The target is a bacterial gamma-glutamylcyclotransferase family protein: MPKVFVYGTLRKGESRSFLLTDCKFLGYAKAKGFLLYNVSSFPGMVPGEGEVIGEVYEIPESLLEKLDKVEDVPNLFRRELIEVVLEDGIGILAYVYLYNKKVDNKLLIPSGDWKDVSKF

The starting binder is a nanobody: QVQLVESGGGSVQAGGSLRLSCAASGKTSSIYVMGWFRQAPGKEREGVAALITSNGRTYYADSVKGRFTVSLDNAKNTVYLQMNSLKPEDTALYYCAALTDPSGAISKPDAYGYWGQGTQVTVSA

Co-folded model of the target and the binder:
């Protein structure tokens, strides 16, 4: 079953978390080599010198295809395979939805953690 | 079915360079990650470098960062390991491996289903 790394509205307690209700949570993870930006009511993850905090779920392939539509692939986001590092230090493969539009440098989330923004 | 053949090993003095090659054949479209591993005498096999075939992203062990570079030639189905600033501690049997299960941990040898025979690298002081 594919794994997905989620860093924004799909995370536990976020607006779209219901899409993952029946999926196995594998743990918290970090994606090195990426930056996180506030876009509007959602974050965008892009390549860069940084680290993004997120969650890994094991999902059926049919749900992965549904998420592609939810994320407006390939227009708003693109799906890529990356390494993410679990809390125990193990690096695993996971799909991620990378942001495909321009980001505003002033909206960088320095911690790489959407939870620091979405609380408010 | 995937077959992997390494080449380019040899002996070199410390500070030297070597380039290893790994030619992949068979169902190469099923490969998610090409990995390089090494095993020194009396030690466990350890991860050196990995490349995700779909996007070219690379990952390195801390001990080789800045010295080793992994790359892929898609036209030849060949992955390379450029090894610069070699140290005696780099002496080992080097293996190419292919990960075909997308759920596997890329740093773990057990996740890789296909292996080459290995090529010896010896670095003298």
């Amino acid at each position: 079953m594919p794994k997905v790394f989620v860093y924004g509205t799909l995370r536990k307690g976020e607006s779209r978390s219901f899409l993952l209700t029946d999926c196995k949570f594998l743990g918290y993870a970090k994606a090195k080599g990426f930056l996180l930006y506030n876009v509007s009511s959602f974050p965008g993850m892009v390549p860069g010198e940084g680290e993004v905090i997120g969650e890994v779920y094991e999902i059926p392939e049919s749900l992965l295809e549904k998420l592609d539509k939810v994320e407006d692939v390939p227009n708003l986001f693109r799906r890529e395979l990356i390494e993410v590092v679990l809390e125990d230090g193990i690096g695993i493969l996971a799909y991620v939805y990378l942001y495909n539009k321009k980001v505003d440098n002033k909206l960088l989330i320095p911690s790489g953690d959407w939870k620091d923004v979405s609380k408010f | 079915q995937v077959q992997l053949v390494e080449s380019g090993g040899g002996s070199v003095q410390a500070g030297g360079s070597l380039r290893l090659s790994c030619a992949a054949s068979g169902k190469t479209s099923s490969i998610y990650v090409m990995g390089w591993f090494r095993q020194a005498p009396g030690k466990e096999r350890e991860g050196v470098a990995a490349l995700i075939t779909s996007n070219g992203r690379t990952y390195y062990a801390d001990s080789v960062k800045g010295r080793f570079t992994v790359s892929l030639d898609n036209a030849k189905n060949t992955v390379y390991l450029q090894m610069n600033s070699l140290k005696p501690e780099d002496t080992a049997l080097y293996y190419c491996a292919a990960l075909t299960d997308p759920s596997g941990a890329i740093s773990k040898p057990d996740a890789y289903g296909y292996w080459g025979q290995g090529t010896q690298v010896t670095v003298s002081a």

The site lies mostly on β-strands, where the target's hydrophobic Phe34, Leu81, Ile82, Ile90 and Leu93 sit beside its charged Lys3, Glu80 and Glu83. All three CDR loops make contact. Residues are numbered sequentially along each chain, without an antibody scheme.

All structures and binding effects here are computed predictions, not measurements. Each design is compared with the parent sequence, the best one up to that point.

## Design 1: I52L

The binder's Ile52, in CDR2, rests against target Leu81, Ile82 and Leu93. With I52L, the modelled interaction gets much weaker, and no reliable pose emerges. Leucine is equally hydrophobic but branches farther from the backbone, so shape probably matters here.

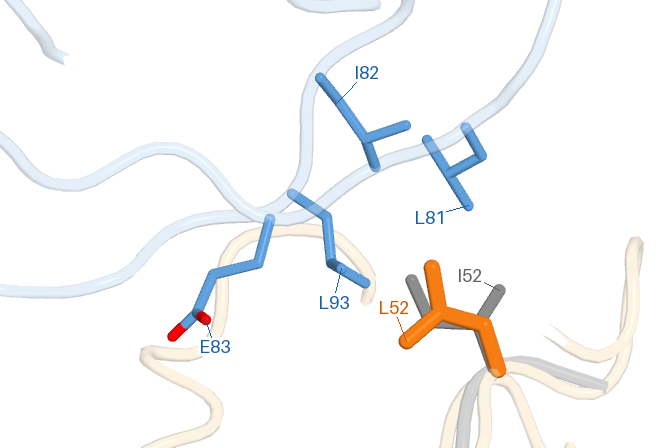
I52L beside target Leu81, Ile82, Glu83 and Leu93, with the old side chain gray, the new one orange and target residues blue. In every panel, a dashed line is a polar contact in that particular model; the discussion ignores those that don't recur across predictions.

## Design 2: S54A

S54A removes the hydroxyl from a CDR2 serine that only grazes target Leu81. It is expected to hurt badly, leaving the binder's placement uncertain. So light a contact does not explain the loss, though the hydroxyl may support the loop's shape.

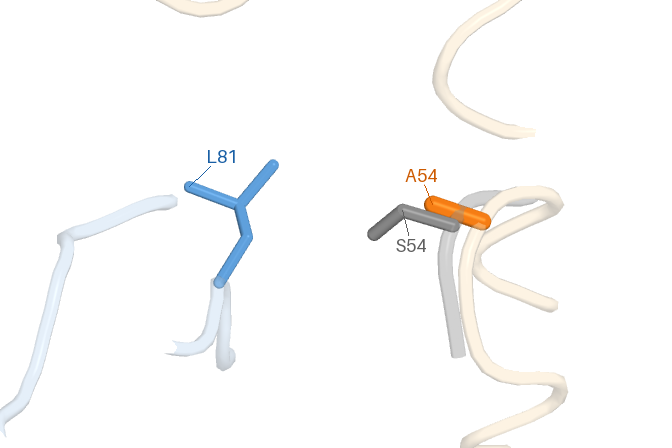
S54A near target Leu81.

## Design 3: S54R/Y59N

This design changes the same serine along with CDR2's Tyr59, which lies against target Glu83 and hydrogen-bonds to its backbone. The pair underperforms in silico and gives no dependable pose. Asparagine may be too short to replace tyrosine, or arginine may disturb the loop.

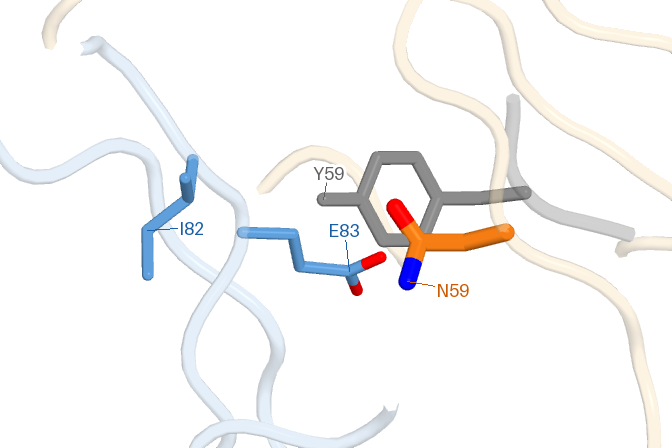
Y59N with target Ile82 and Glu83.

## Design 4: R57F

CDR2's Arg57 leans on target Phe34 and forms a salt bridge with Glu80. R57F is computed to be favorable and joins the parent sequence. The ring keeps the Phe34 contact and adds target Pro47, Ile82 and Leu98. Covering this hydrophobic patch is apparently worth more than the salt bridge.

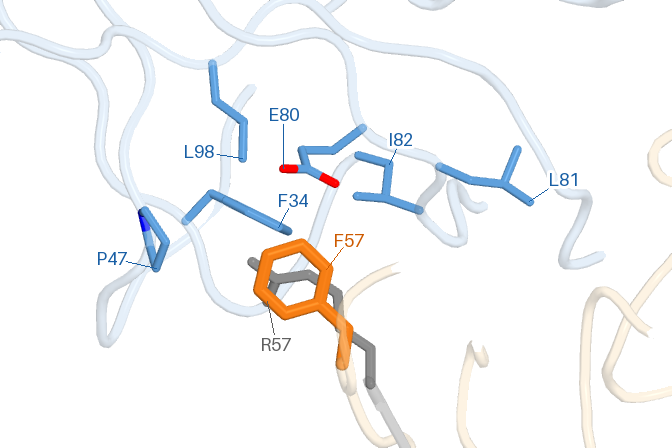
R57F among target Phe34, Pro47, Glu80, Leu81, Ile82 and Leu98.

## Design 5: S103K/A105L

In CDR3, Ser103 hydrogen-bonds through its backbone to target Lys3, while Ala105 skims target Ile90, Gly91 and Ile92. Enlarging both makes the modelled interaction far weaker, with no trustworthy pose. The new lysine could repel target Lys3, or the leucine could crowd the strand.

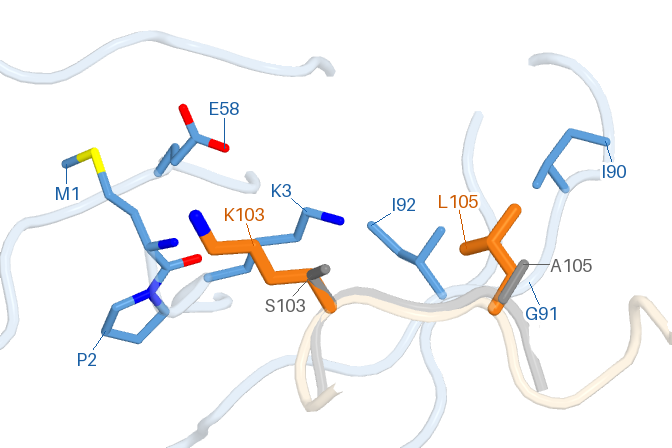
S103K/A105L laid onto the parent's pose, near target Lys3, Ile90, Gly91 and Ile92.

## Design 6: F57N/G104D

The binder's Phe57 covers the patch around target Phe34, and its Gly104 lightly meets target Ile92 and Leu93. Replacing both is computed to be strongly unfavorable, and the model finds no convincing arrangement. Each mutation puts a polar group near hydrophobic surface, so either could be responsible.

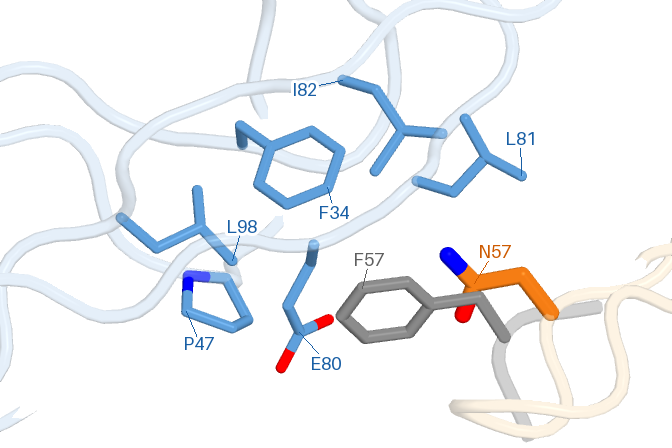
F57N with target Phe34, Pro47, Ile82 and Leu98.

## Design 7: S54V/P102L

Two light contacts change: the binder's Ser54 with target Leu81, and CDR3's Pro102 with target Leu93. The combination is expected to hurt. Val54 still only grazes target Leu81, while Leu102 settles against Leu81 and Leu93. The binder's Ser103 loses its hydrogen bond to target Lys3. These contacts alone do not show which mutation is costly.

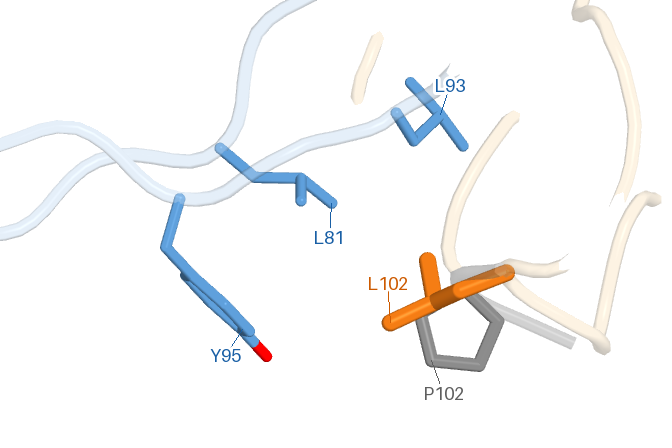
P102L beside target Leu81, Leu93 and Tyr95.

## Design 8: P102G/A105G

Glycines replace the binder's Pro102, at the edge of target Leu93, and Ala105, which skims target Ile90 through Ile92. The modelled interaction is essentially unchanged, and the parent sequence stays. Both glycines make only faint contact. The binder's Ile106 gains a backbone hydrogen bond to target Glu83 as Ser103 loses its bond to target Lys3, perhaps an even trade.

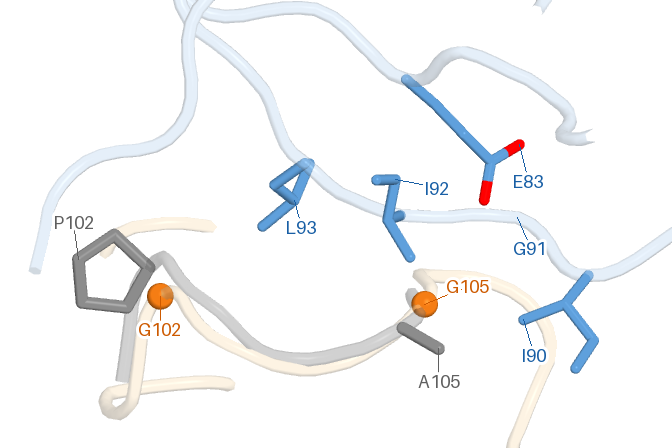
P102G/A105G with target Glu83, Ile90, Gly91, Ile92 and Leu93.

## Design 9: F57K

F57K swaps the ring lying on target Phe34, Pro47, Ile82 and Leu98 for a flexible, charged chain. It underperforms severely in silico, without a credible pose. The original arginine did give a pose, so positive charge alone is an unlikely cause. Arginine and phenylalanine both offer a flat face, which lysine lacks.

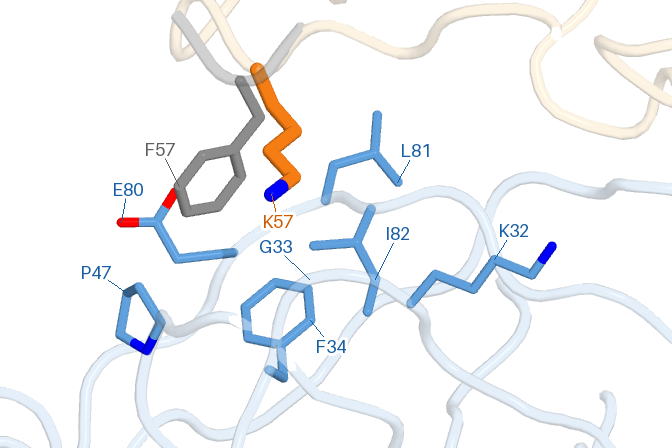
F57K near target Phe34, Pro47, Glu80 and Ile82.

## Design 10: P102L

Here the binder's Pro102, in marginal contact with target Leu93, is the only residue changed. The modelled interaction gets stronger, and P102L is carried forward. Leucine reaches target Leu81, Leu93 and Tyr95, which seems to outweigh the loss of the bond between binder Ser103 and target Lys3. By comparison, S54V looks like the liability in design 7.

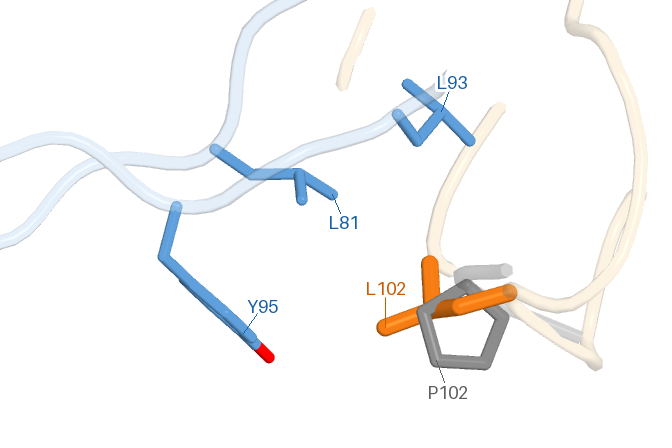
P102L with target Leu81, Leu93 and Tyr95.

## Design 11: L102Q

L102Q puts an amide where leucine lies against target Leu81, Leu93 and Tyr95. The mutation is computed to be unfavorable. Glutamine only brushes Leu93 and Tyr95, apparently giving up packing without gaining a hydrogen bond. The binder's Phe57 also loses target Pro47, and its Leu99 loses target Leu93.

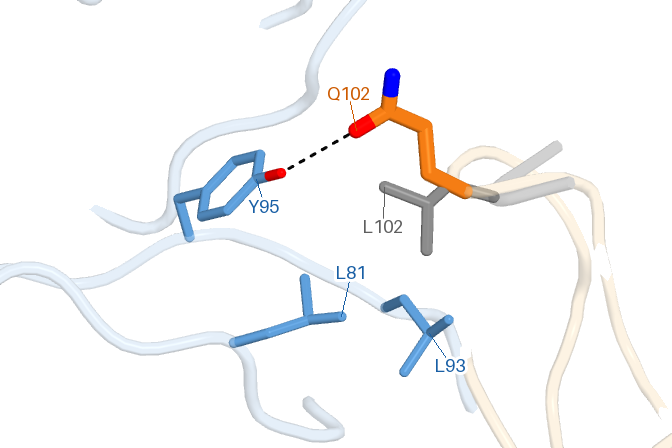
L102Q beside target Leu81, Leu93 and Tyr95.

## Design 12: F57I/G104N

This pair alters the binder's Phe57, on the target's Phe34 patch, and Gly104, which just reaches target Leu93. It is expected to hurt. Ile57 merely grazes target Phe34, Leu81 and Ile82, and Asn104 makes no lasting contact, although binder Ile106 gains packing on target Leu93. Poorer coverage of the patch is a plausible cause, but G104N may contribute.

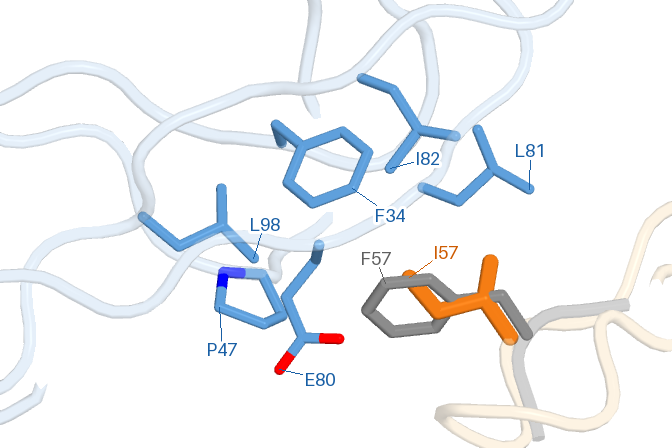
F57I among target Phe34, Pro47, Leu81, Ile82 and Leu98.

## Design 13: F57L/L99W

The ring at binder position 57 gives way to leucine, while CDR3's Leu99, which rests on target Leu93, becomes tryptophan. The modelled interaction gets much weaker, and no pose is reliable. Leucine may underfill the Phe34 patch or tryptophan may be too bulky, and this design cannot separate the two.

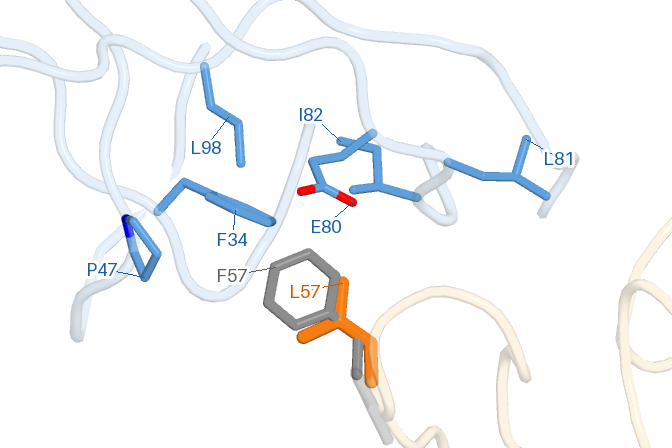
F57L with target Phe34, Pro47, Ile82 and Leu98.

## Design 14: L102D/S107R

Charges replace two CDR3 residues: Leu102, against target Leu81, Leu93 and Tyr95, and Ser107, which barely reaches target Glu83. The design outperforms in silico by a wide margin and becomes the parent sequence.

Asp102 hydrogen-bonds to target Tyr95 and packs against it, while Arg107 forms a salt bridge with target Glu83. The binder's Ser103 regains its backbone bond to target Lys3 and also rests on it. Packing on target Leu93 is gained by binder Ile52 and lost by Leu99. Well-placed polar partners probably explain the gain, though neither mutation can be credited alone.

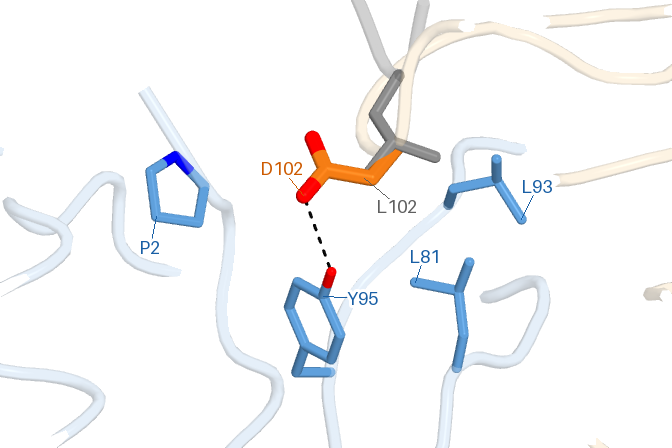
L102D near target Pro2, Leu81, Leu93 and Tyr95.

## Design 15: Y59K

The binder's Tyr59 lies along target Glu83 and hydrogen-bonds to its backbone. Y59K is computed to be highly unfavorable. Lysine does form a salt bridge with Glu83 and a hydrogen bond to the backbone of target Lys32, but these evidently do not replace the tyrosine's contacts. With binder Arg107 already paired to Glu83, another positive charge may add little.

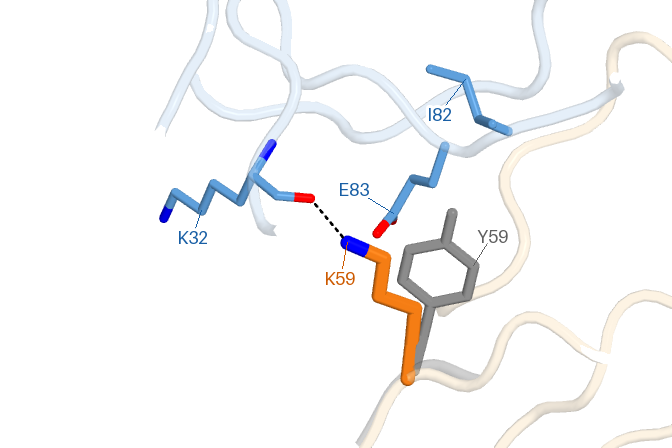
Y59K with target Lys32, Ile82 and Glu83.

## Design 16: I106V/R107S

This design trims the binder's Ile106, which contacts target Glu83 and Leu93, and reverts Arg107, the salt-bridge partner of Glu83. The modelled interaction gets weaker. Val106 keeps the packing and adds a backbone hydrogen bond with target Gly91, and binder Lys108 gains contact with target Ile90. Ser107, however, only brushes target Glu83 and Gly91. The lost salt bridge is the likelier cause, although it is not tested alone.

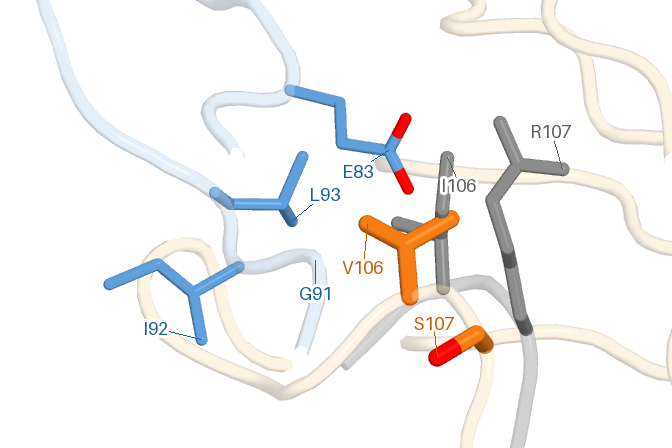
I106V/R107S beside target Glu83, Gly91, Ile92 and Leu93.

## The resulting binder and its site

Design 14 is the best overall, carrying R57F/P102D/S107R relative to the start: QVQLVESGGGSVQAGGSLRLSCAASGKTSSIYVMGWFRQAPGKEREGVAALITSNGFTYYADSVKGRFTVSLDNAKNTVYLQMNSLKPEDTALYYCAALTDDSGAIRKPDAYGYWGQGTQVTVSA

It far outperforms the starting nanobody in silico, and its interface is predicted with confidence.

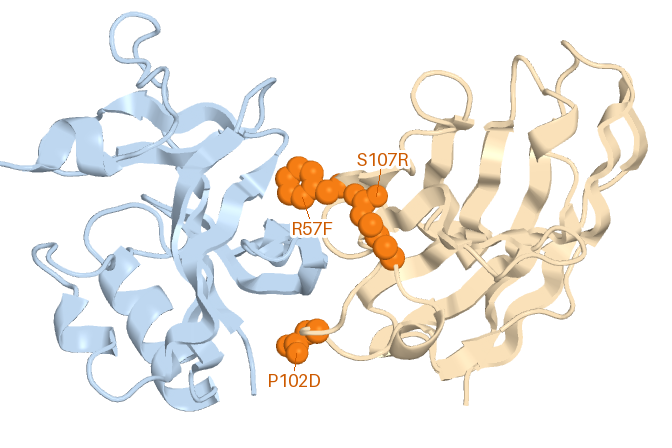
The final complex, with the target pale blue, the binder pale orange and side chains that differ from the start as orange spheres.

The predictions favor a closely fitted hydrophobic center with polar partners around it. The binder's Tyr32, Val33, Ile52 and Ile106 together cover target Leu81, Ile82 and Leu93, and position 52 prefers isoleucine to leucine. Position 57 does best with an aromatic ring over target Phe34, Pro47, Ile82 and Leu98.

In CDR2, the models favor keeping Ser54 and having Tyr59 against target Glu83, while Asn55 hydrogen-bonds to target Glu80 and the Leu81 backbone. In CDR3, position 102 benefits from engaging target Tyr95, through leucine packing or, best of all, an aspartate hydrogen bond combined with Arg107 reaching target Glu83. The binder's small Ser103 and Gly104 make backbone hydrogen bonds with target Lys3 and Leu93, respectively.

The predictions argue against lysine at binder positions 57 and 59, glutamine at 102, and alanine or valine at 54. Larger residues at 99 and 103 through 105 also look risky, though they appear only in paired mutations.